Target, the chi subunit of DNA polymerase III from an unclassified betaproteobacterium: MTRVDFYFNVSNQLSFACRLIRKVYYDSTINCWEPMLVFCSDKNKLNDFNELLYSFSSLDFLPHIEIGDQLEGKTPIILSQNPWIPVLPRRAKLLLNLDNKICQSFCSFDRVVELVGNMETEKLPAREKFVFYKNRGFEIHNHDIHGKA

Starting antibody Fv, heavy and light variable domains: VH: DVQLQESGPSLVKPSQTLSLTCSVTGDSDSDHPWSWIRKFPGNRLEYMGYVNPKGNTVYNPSLKSRISITRDTSKNQYYLDLNSVTTEDTATYYCANGPARYWGQGTLVTVSA VL: DIVLTQSPATLSVTPGNSVSLSCRASQSVSKSLHWYQQKSHESPRLLIKAAKLRASGIPSRFSGSGSGTDFTLSINSVETEDFGMYFCQQMLLFPFTFGGGTKLEIK

Backbone model:
């Protein structure tokens, strides 16, 4: 059953997302094809994140593709604007949701990560997502990132 | 600043094990892989493998039964062992980190009887 | 394994002129391609990461472009210190393969 992790007080959403993905990527074992998916319907925000994954650390390089690339089933990190994500060759490890709405395919993932920033405009959409998951009986874990990047 | 220094023998006999050490100073970021890369005569580069921050290793399939990459975090050292070498393993060996932003100076290892 | 083909193998240029070096991948690597410079008796030096992002300390005369299978390293107004070997590397799929190199030499 899908586990939902909410991260609160995230001061820089995209930077935090890069570091989270890096941690999950390095926790992977050799020859593990359990992909991670990043969902964002806003094309400009997803493009910004795409470039940030290449540049956020001078010491790291996280291989990733946009969905629809022939390599999507072999690459550990996949970016998508489409909320209806096609069936992957293997059950995906993590969904990182950068969008204000629920990703409609979220049940296909072991873990869903939701990020909530400090702005009031982010709190209502986050509350709606929290209620959605709670009312459907999903396991929810809350993480207060205050003062952490 | 991160500094890498390779050390080990410059000459190894065929069928023996090539063993090299990478000593690292100035590294304050442990959240990236450490790798071994070699350059053959004729300028061909080969990425041999890496060890990630969790201690997991990934090896080039061309070397998988012969290669071992290990680490000693207390000494900030990383090791390459390449078993059963032949003259075709003659190369300059480099340690590197991350997307190979920092490279060691390289050490030439010759495999010859 | 993803094969990277660099062309030309050798490129002769007069200082002050501009050049372009090519790297072609046997299958798409998206933007996951690095460029390195290696001068005689030195270690490789990262020039460009992720097809177009200059590494810290690299002069602006170096630029990279491309995505998918075709990539270009451009050197605007070549200086005498730029002569040496240039390698591309893909980091999308392990093993992270390198191109065969382009030697940039004085004409």
């Amino acid at each position: 059953m899908t586990r939902v992790d909410f991260y609160f007080n995230v001061s820089n959403q995209l930077s935090f997302a890069c570091r989270l993905i890096r941690k999950v990527y390095y926790d992977s074992t050799i020859n593990c094809w359990e992909p991670m998916l990043v969902f964002c319907s806003d094309k400009n925000k997803l493009n910004d994140f795409n470039e940030l994954l290449y540049s956020f650390s001078s010491l790291d390089f996280l291989p990733h593709i946009e969905i629809g690339d022939q390599l999507e089933g072999k690459t550990p990190i996949i970016l998508s604007q489409n909320p209806w994500i096609p069936v992957l060759p293997r059950r995906a490890k993590l969904l990182l949701n950068l969008d204000n709405k629920i990703c409609q395919s979220f049940c296909s993932f072991d873990r869903v990560v939701e990020l909530v920033g400090n702005m009031e405009t982010e709190k209502l959409p986050a509350r709606e997502k929290f209620v959605f998951y709670k009312n459907r009986g999903f396991e929810i874990h809350n993480h207060d990132i205050h003062g952490k990047a | 600043d991160v500094q890498l220094q390779e050390s080990g023998p410059s000459l190894v006999k065929p069928s023996q094990t090539l063993s090299l050490t990478c000593s690292v100073t100035g590294d304050s970021d442990s959240d990236h892989p450490w790798s071994w890369i070699r350059k053959f005569p004729g300028n061909r580069l080969e990425y041999m493998g890496y060890v990630n921050p969790k201690g997991n290793t990934v090896y080039n399939p061309s070397l998988k039964s012969r290669i071992s990459i290990t680490r000693d975090t207390s000494k900030n050292q990383y090791y390459l062992d390449l078993n059963s070498v032949t003259t075709e393993d003659t190369a300059t060996y480099y340690c590197a980190n991350g997307p190979a932003r920092y490279w060691g100076q390289g050490t030439l290892v010759t495999v010859s009887a | 394994d993803i094969v990277l083909t660099q062309s030309p193998a050798t490129l002769s240029v007069t200082p002050g002129n501009s050049v372009s070096l090519s790297c072609r991948a046997s299958q798409s690597v998206s933007k996951s391609l690095h460029w390195y410079q290696q001068k005689s008796h030195e270690s490789p030096r990262l020039l460009i990461k992720a097809a177009k992002l200059r590494a810290s300390g690299i002069p602006s005369r170096f630029s990279g472009s491309g995505s998918g299978t075709d990539f270009t390293l451009s050197i605007n107004s070549v200086e005498t210190e730029d002569f040496g070997m240039y390698f591309c590397q893909q980091m999308l799929l392990f093993p992270f393969t390198f191109g065969g190199g382009t030697k940039l030499e004085i004409k």

The site comprised helical target residues (R22, K23, Y25–D27, Y54, S55) and loops that included S57–F61, P63–I65, D69–L71, K74 and T75. Initially, the heavy chain met Y26, D27 and S58–F61, while the light chain covered Y54, F61, I65 and K74. Numbering is sequential along each chain; antibody residues are marked heavy or light, and unmarked residues belong to the target. All structures and binding outcomes were computed, and none was measured.

Step 1, heavy N52T/light S32T, gave a far worse predicted binder than the starting Fv, which remained the working design. Heavy N52 in CDR-H2 had hydrogen-bonded to the Y26 backbone, and light S32 in CDR-L1 to Y54. The variant could not be placed reliably on the target, so its contacts offered no explanation.

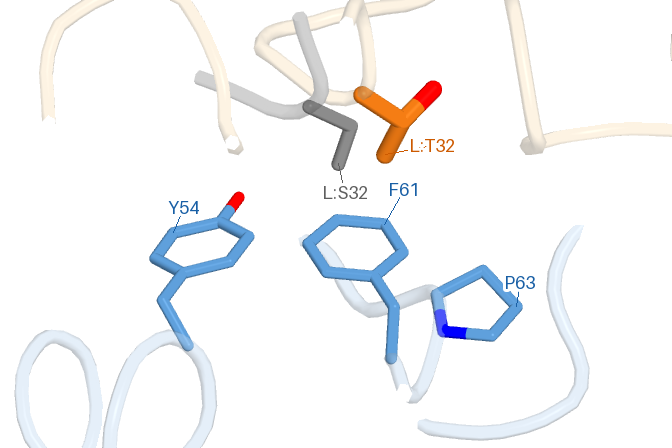
Light S32T beside target Y54, F61 and P63, with the old side chain gray, the new one orange and target residues blue. Throughout, dashed lines are the polar contacts of just the one model drawn; a bond that most other predictions lack is treated as absent in the text.

Relative to the working design, heavy Y50W/N52S in step 2 made a better predicted binder, and both changes were kept. In CDR-H2, heavy Y50 had only grazed Y25, whereas tryptophan lay against Y25, Y26 and I30. Heavy S52 gave up the asparagine's hydrogen bond to Y26. The broad indole plausibly suited this aromatic, nonpolar patch, although the two changes were not separated.

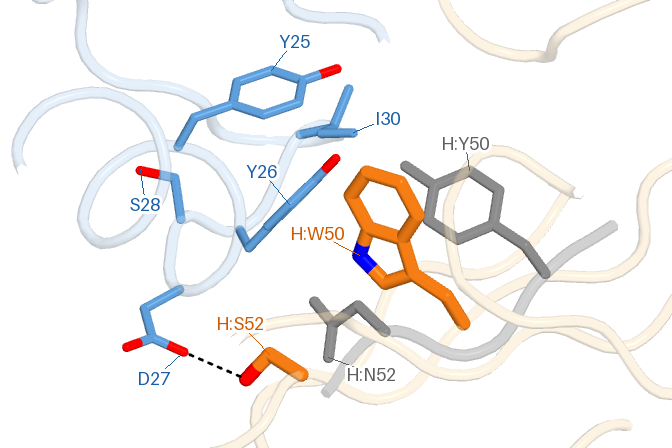
Heavy Y50W/N52S with target Y25, Y26, D27, S28 and I30.

In step 3, calculations indicated that heavy W50L/light L93Y was roughly neutral toward complex formation, and it was not adopted. Heavy L50 held Y26 but lost Y25 and I30. Light Y93 in CDR-L3 stayed against K74 and added a hydrogen bond to T75, while heavy H32 formed others to R22 and S57. These polar gains may have offset the smaller nonpolar surface.

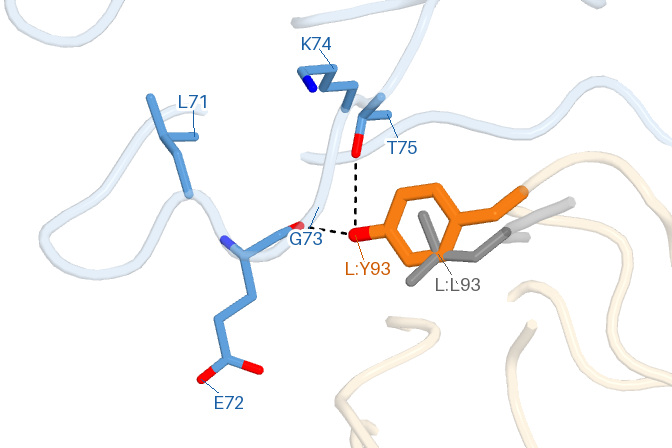
Light L93Y beside the target segment from L71 to T75.

Light L53F/F94P, in step 4, probably left the modelled binding about as tight, and the working design stood. Phenylalanine at light 53 in CDR-L2 retained Y54 and S55 and also reached E51. Proline at light 94 in CDR-L3 rested on I30, as phenylalanine had. Both nonpolar replacements preserved their partners, consistent with some tolerance at these positions.

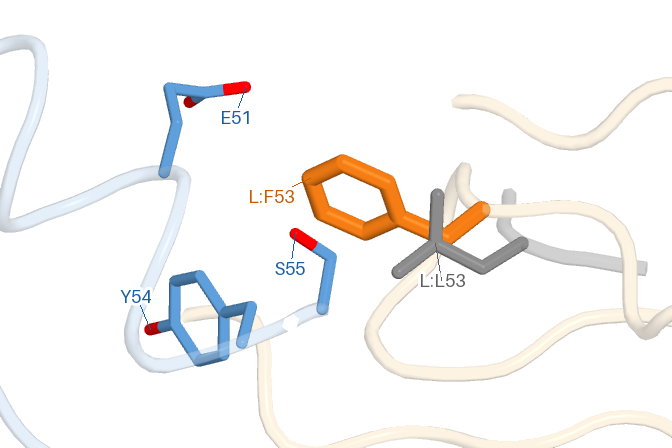
Light L53F with target E51, Y54 and S55.

All told, the heavy W50I/light S32I variant of step 5 was predicted to bind more weakly and was dropped. Heavy I50 kept Y26 and I30 but lost Y25. Light I32 pressed against P63, which serine had only brushed, while light L92 lost its own contact there. The branched side chain may thus have displaced a neighbour without adding useful surface.

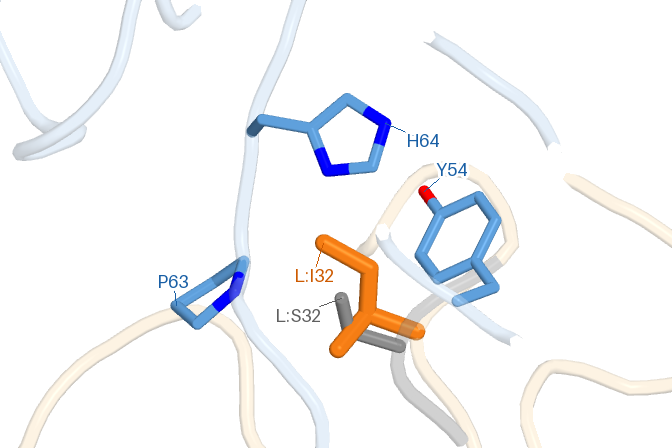
Light S32I near target Y54, P63 and H64.

The step 6 variant, heavy K54R/light S28E, was expected to keep about the same affinity and was not retained. Arginine in CDR-H2 preserved the lysine's salt bridge to D27 but lay near the like charge of K23. Light E28 in CDR-L1 settled against Q70 and L71, where serine had scarcely reached L71. Neither change supplied a new charge pair.

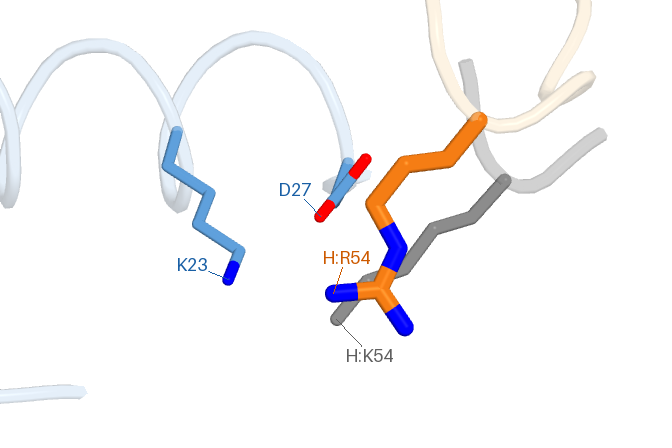
Heavy K54R with target K23 and D27.

Step 7, heavy P99E/light K49N, yielded a far worse predicted binder and was discarded. Heavy P99 in CDR-H3 had rested on L59, D60 and F61; glutamate left these for Y26. Light K49, a framework residue, had hydrogen-bonded to the backbones of Y54, S57 and D60, and asparagine kept only the Y54 bond while touching F61. Lysine's reach and positive charge probably suited these backbone carbonyls, whereas an acid near D60 may have been repelled.

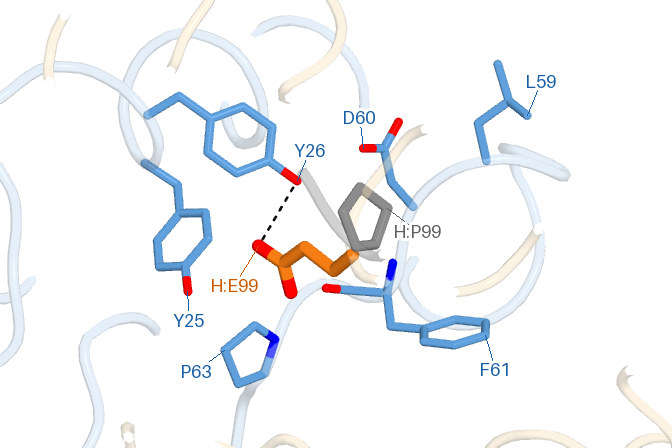
Heavy P99E amid target Y25, Y26, L59, D60, F61 and P63.

Compared with the working design, heavy W50I/S52K in step 8 made a poorer predicted binder and was set aside. Heavy K52 hydrogen-bonded to the Y25 and S28 backbones and leaned on Y26, which serine had hardly met. Heavy I50, however, had no persistent target contact. The new bonds apparently did not make up for losing the tryptophan's surface.

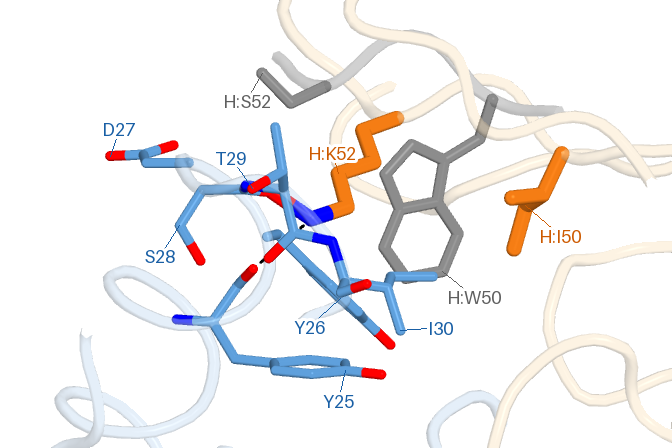
Heavy W50I/S52K beside the target segment from Y25 to I30.

Calculations for step 9 indicated that heavy P99N/light A55M favored complex formation, and the pair entered the working design. Heavy N99 preserved the proline's contacts with L59, D60 and F61 and added hydrogen bonds to the S58 and D60 backbones. Light M55 in CDR-L2 reached S58, where alanine had made no lasting contact. A neutral amide suits exposed loop backbone, though the methionine may also have contributed.

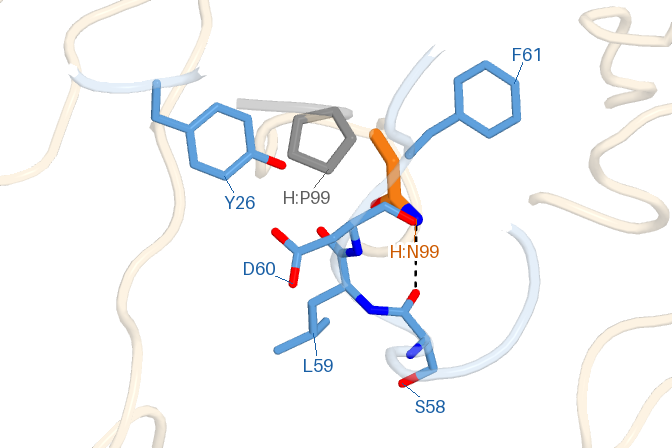
Heavy P99N with target Y26, S58, L59, D60 and F61.

In step 10, heavy R101G/light L92I probably tightened the modelled binding, and both changes were carried forward. Glycine in CDR-H3 largely gave up the arginine's contact with L59, and light 92 in CDR-L3 exchanged L71 for P63 while keeping T75. Elsewhere, heavy D31 formed a salt bridge with R22, heavy H32 hydrogen-bonded to D60, and heavy N99 traded its bond to S58 for one to Y26. Glycine may have let the heavy loops settle differently, but its effect was not isolated.

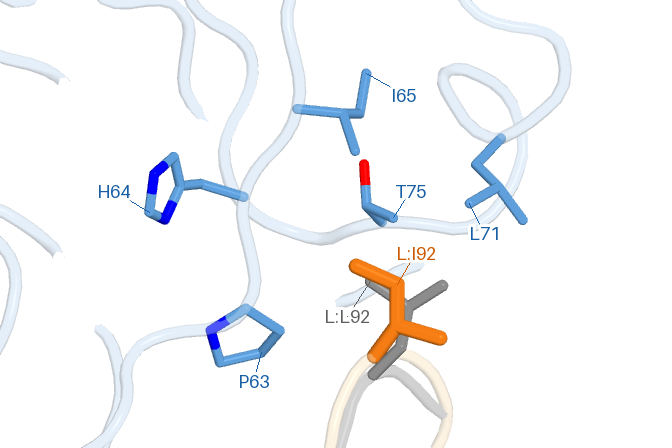
Light L92I with target P63, H64, I65, L71 and T75.

Overall, the heavy S52A/light F96V variant of step 11 bound much the same in the predictions and was not taken up. Heavy A52 lay against Y26 as serine now did, suggesting that the hydroxyl was dispensable. Light F96 in CDR-L3 had only skimmed Y25, so little was lost when valine fell short of the target.

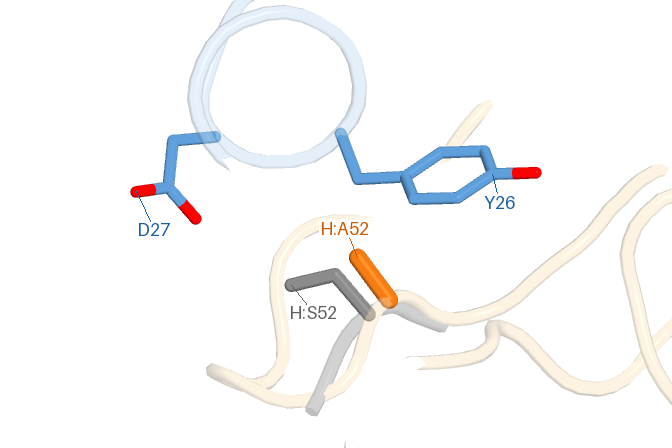
Heavy S52A beside target Y26 and D27.

The light S28A/S32G variant of step 12 was expected to roughly match the affinity of the working design, which stayed in place. Light 28 remained marginal to Q70 and L71. Light G32 loosened the serine's contact with F61, and light K49 also lost that ring. Neither CDR-L1 hydroxyl seemed essential at this stage.

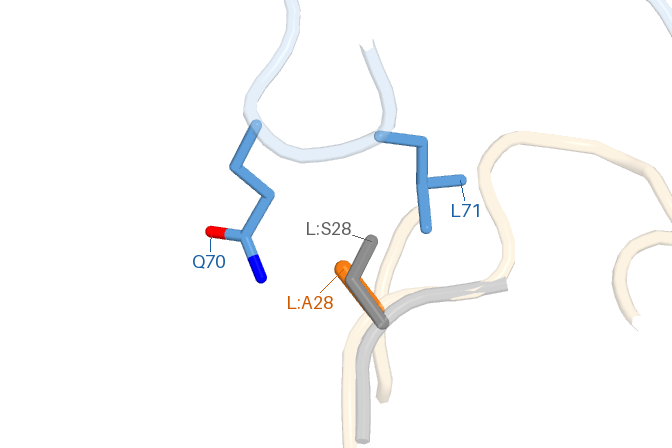
Light S28A near target Q70 and L71.

Step 13, heavy G101A/light V29Y, produced a far worse predicted binder and was rejected. Heavy A101 only grazed L59, and light Y29 in CDR-L1 was as remote from L71 as valine had been, so direct contacts explained little. However, the heavy D31–R22, heavy H32–D60 and heavy N99–Y26 polar links disappeared. Either change might have disturbed the shape of its loop.

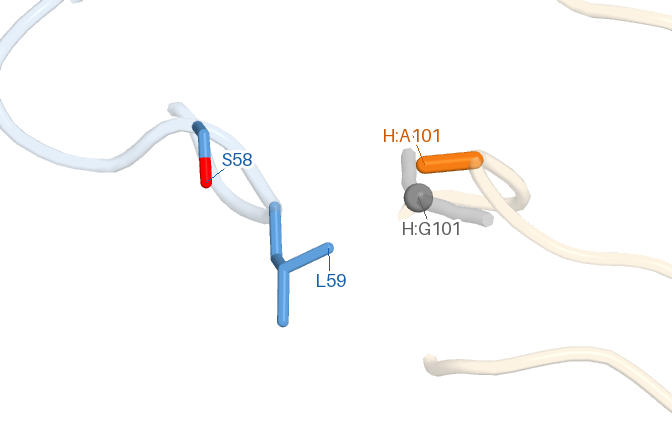
Heavy G101A near target S58 and L59.

Against the working design, heavy G98D/A100V in step 14 made a much poorer predicted binder and was not kept. Heavy D98 touched L59 but brought a negative charge close to D60. Heavy V100 lost the alanine's main-chain hydrogen bond with L59, and heavy N99 lost its bond to the F61 backbone. Repulsion and added bulk plausibly disrupted the close pairing of CDR-H3 with this loop.

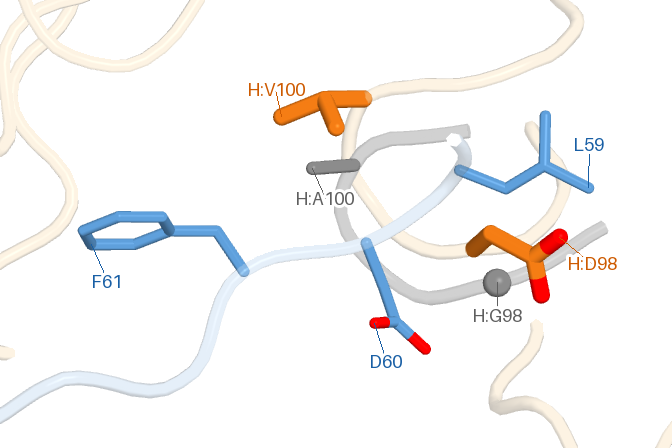
Heavy G98D/A100V with target L59, D60 and F61.

In step 15, calculations indicated that heavy S52W/light I92V strongly disfavored complex formation, and the working design was unchanged. Heavy W52 reached Y25 as well as Y26, while light V92 moved from P63 and T75 to I65 and L71. The antibody shifted on the target, breaking the heavy H32–D60 and heavy N99–Y26 hydrogen bonds. A second indole beside heavy W50 may have been too bulky.

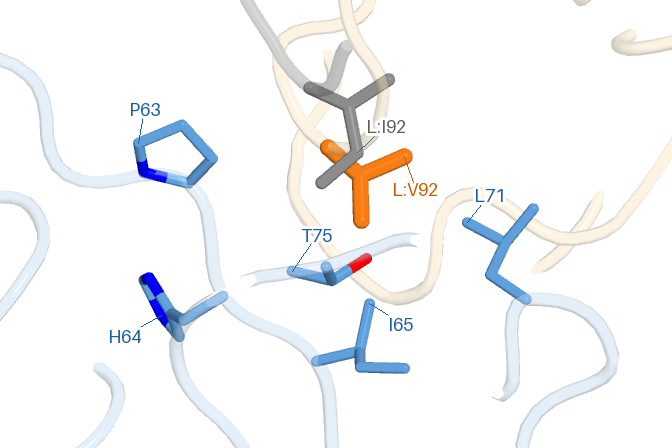
Light I92V among target P63, H64, I65, L71 and T75.

Heavy W50Y/N99P, in step 16, probably loosened the modelled binding, and these reversions were not adopted. Heavy Y50 made only slight contact with Y25 and Y26. Heavy P99 still touched Y26 and F61 but, lacking both a backbone NH and a side-chain amide, lost the hydrogen bonds to Y26, L59 and F61. The result supported the tryptophan and asparagine jointly.

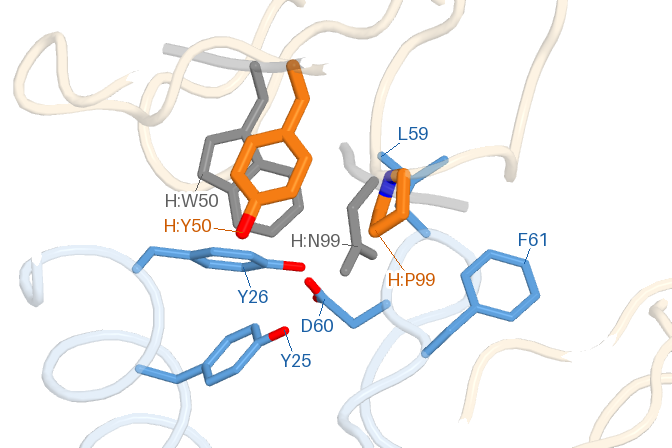
Heavy W50Y/N99P with target Y25, Y26, L59, D60 and F61.

The step 17 variant, heavy G101L/light S30Y, was expected to lose much affinity and was dropped. Heavy L101 met L59 and light Y30 in CDR-L1 met I65, both more closely than their predecessors. Yet the heavy D31–R22 and heavy H32–D60 links vanished, as they had with G101A. This recurrence suggested that the arrangement relied on glycine, although each replacement came with a light-chain tyrosine.

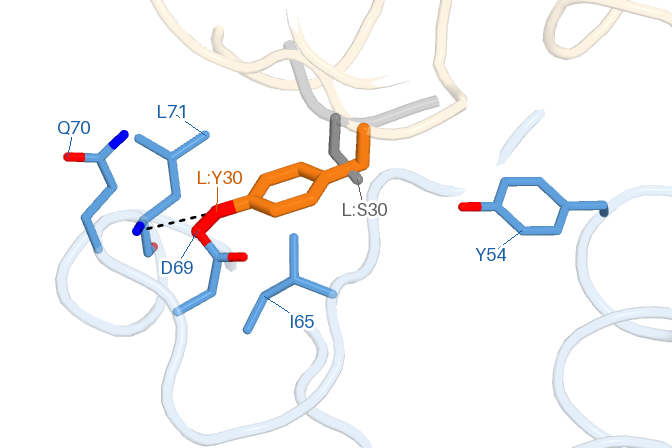
Light S30Y near target Y54, I65, D69, Q70 and L71.

The best design, from step 10, carried heavy Y50W/N52S/P99N/R101G and light A55M/L92I. It was predicted to bind far better than the start, with a confidently modelled interface.

Final Fv: VH: DVQLQESGPSLVKPSQTLSLTCSVTGDSDSDHPWSWIRKFPGNRLEYMGWVSPKGNTVYNPSLKSRISITRDTSKNQYYLDLNSVTTEDTATYYCANGNAGYWGQGTLVTVSA VL: DIVLTQSPATLSVTPGNSVSLSCRASQSVSKSLHWYQQKSHESPRLLIKAAKLRMSGIPSRFSGSGSGTDFTLSINSVETEDFGMYFCQQMILFPFTFGGGTKLEIK

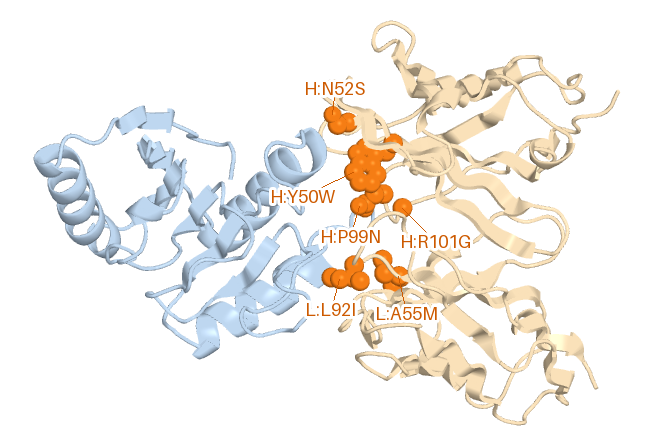
The final complex, with the target pale blue, the antibody pale orange and side chains that differ from the start as orange spheres.

The predictions favored broad coverage of Y25 and Y26 by tryptophan at heavy 50, with a small serine or alanine at heavy 52. Along L59–F61 they favored a compact, uncharged CDR-H3 able to hydrogen-bond to the backbone: heavy G98, N99, A100 and G101. That arrangement accompanied the pairing of heavy D31 with R22 and of heavy H32 with D60. On the light chain, the favored design used K49 to bond to the Y54, S57 and D60 backbones, a small residue at 32 beside F61, and nonpolar side chains at 53 for Y54, at 55 for S58 and at 92 for P63 and T75. Heavy 54 and light 28, 93, 94 and 96 appeared more tolerant.

Because changes came in pairs, individual preferences remained inferences. The predictions disfavored variants with acids at heavy 98 or 99 near D60, isoleucine at heavy 50, threonine, lysine or tryptophan at heavy 52, β-branched residues at light 32, or tyrosine at light 29 or 30 together with loss of heavy G101. Extra local contact was not favored when it came at the expense of the heavy chain's polar links to R22, Y26 and D60.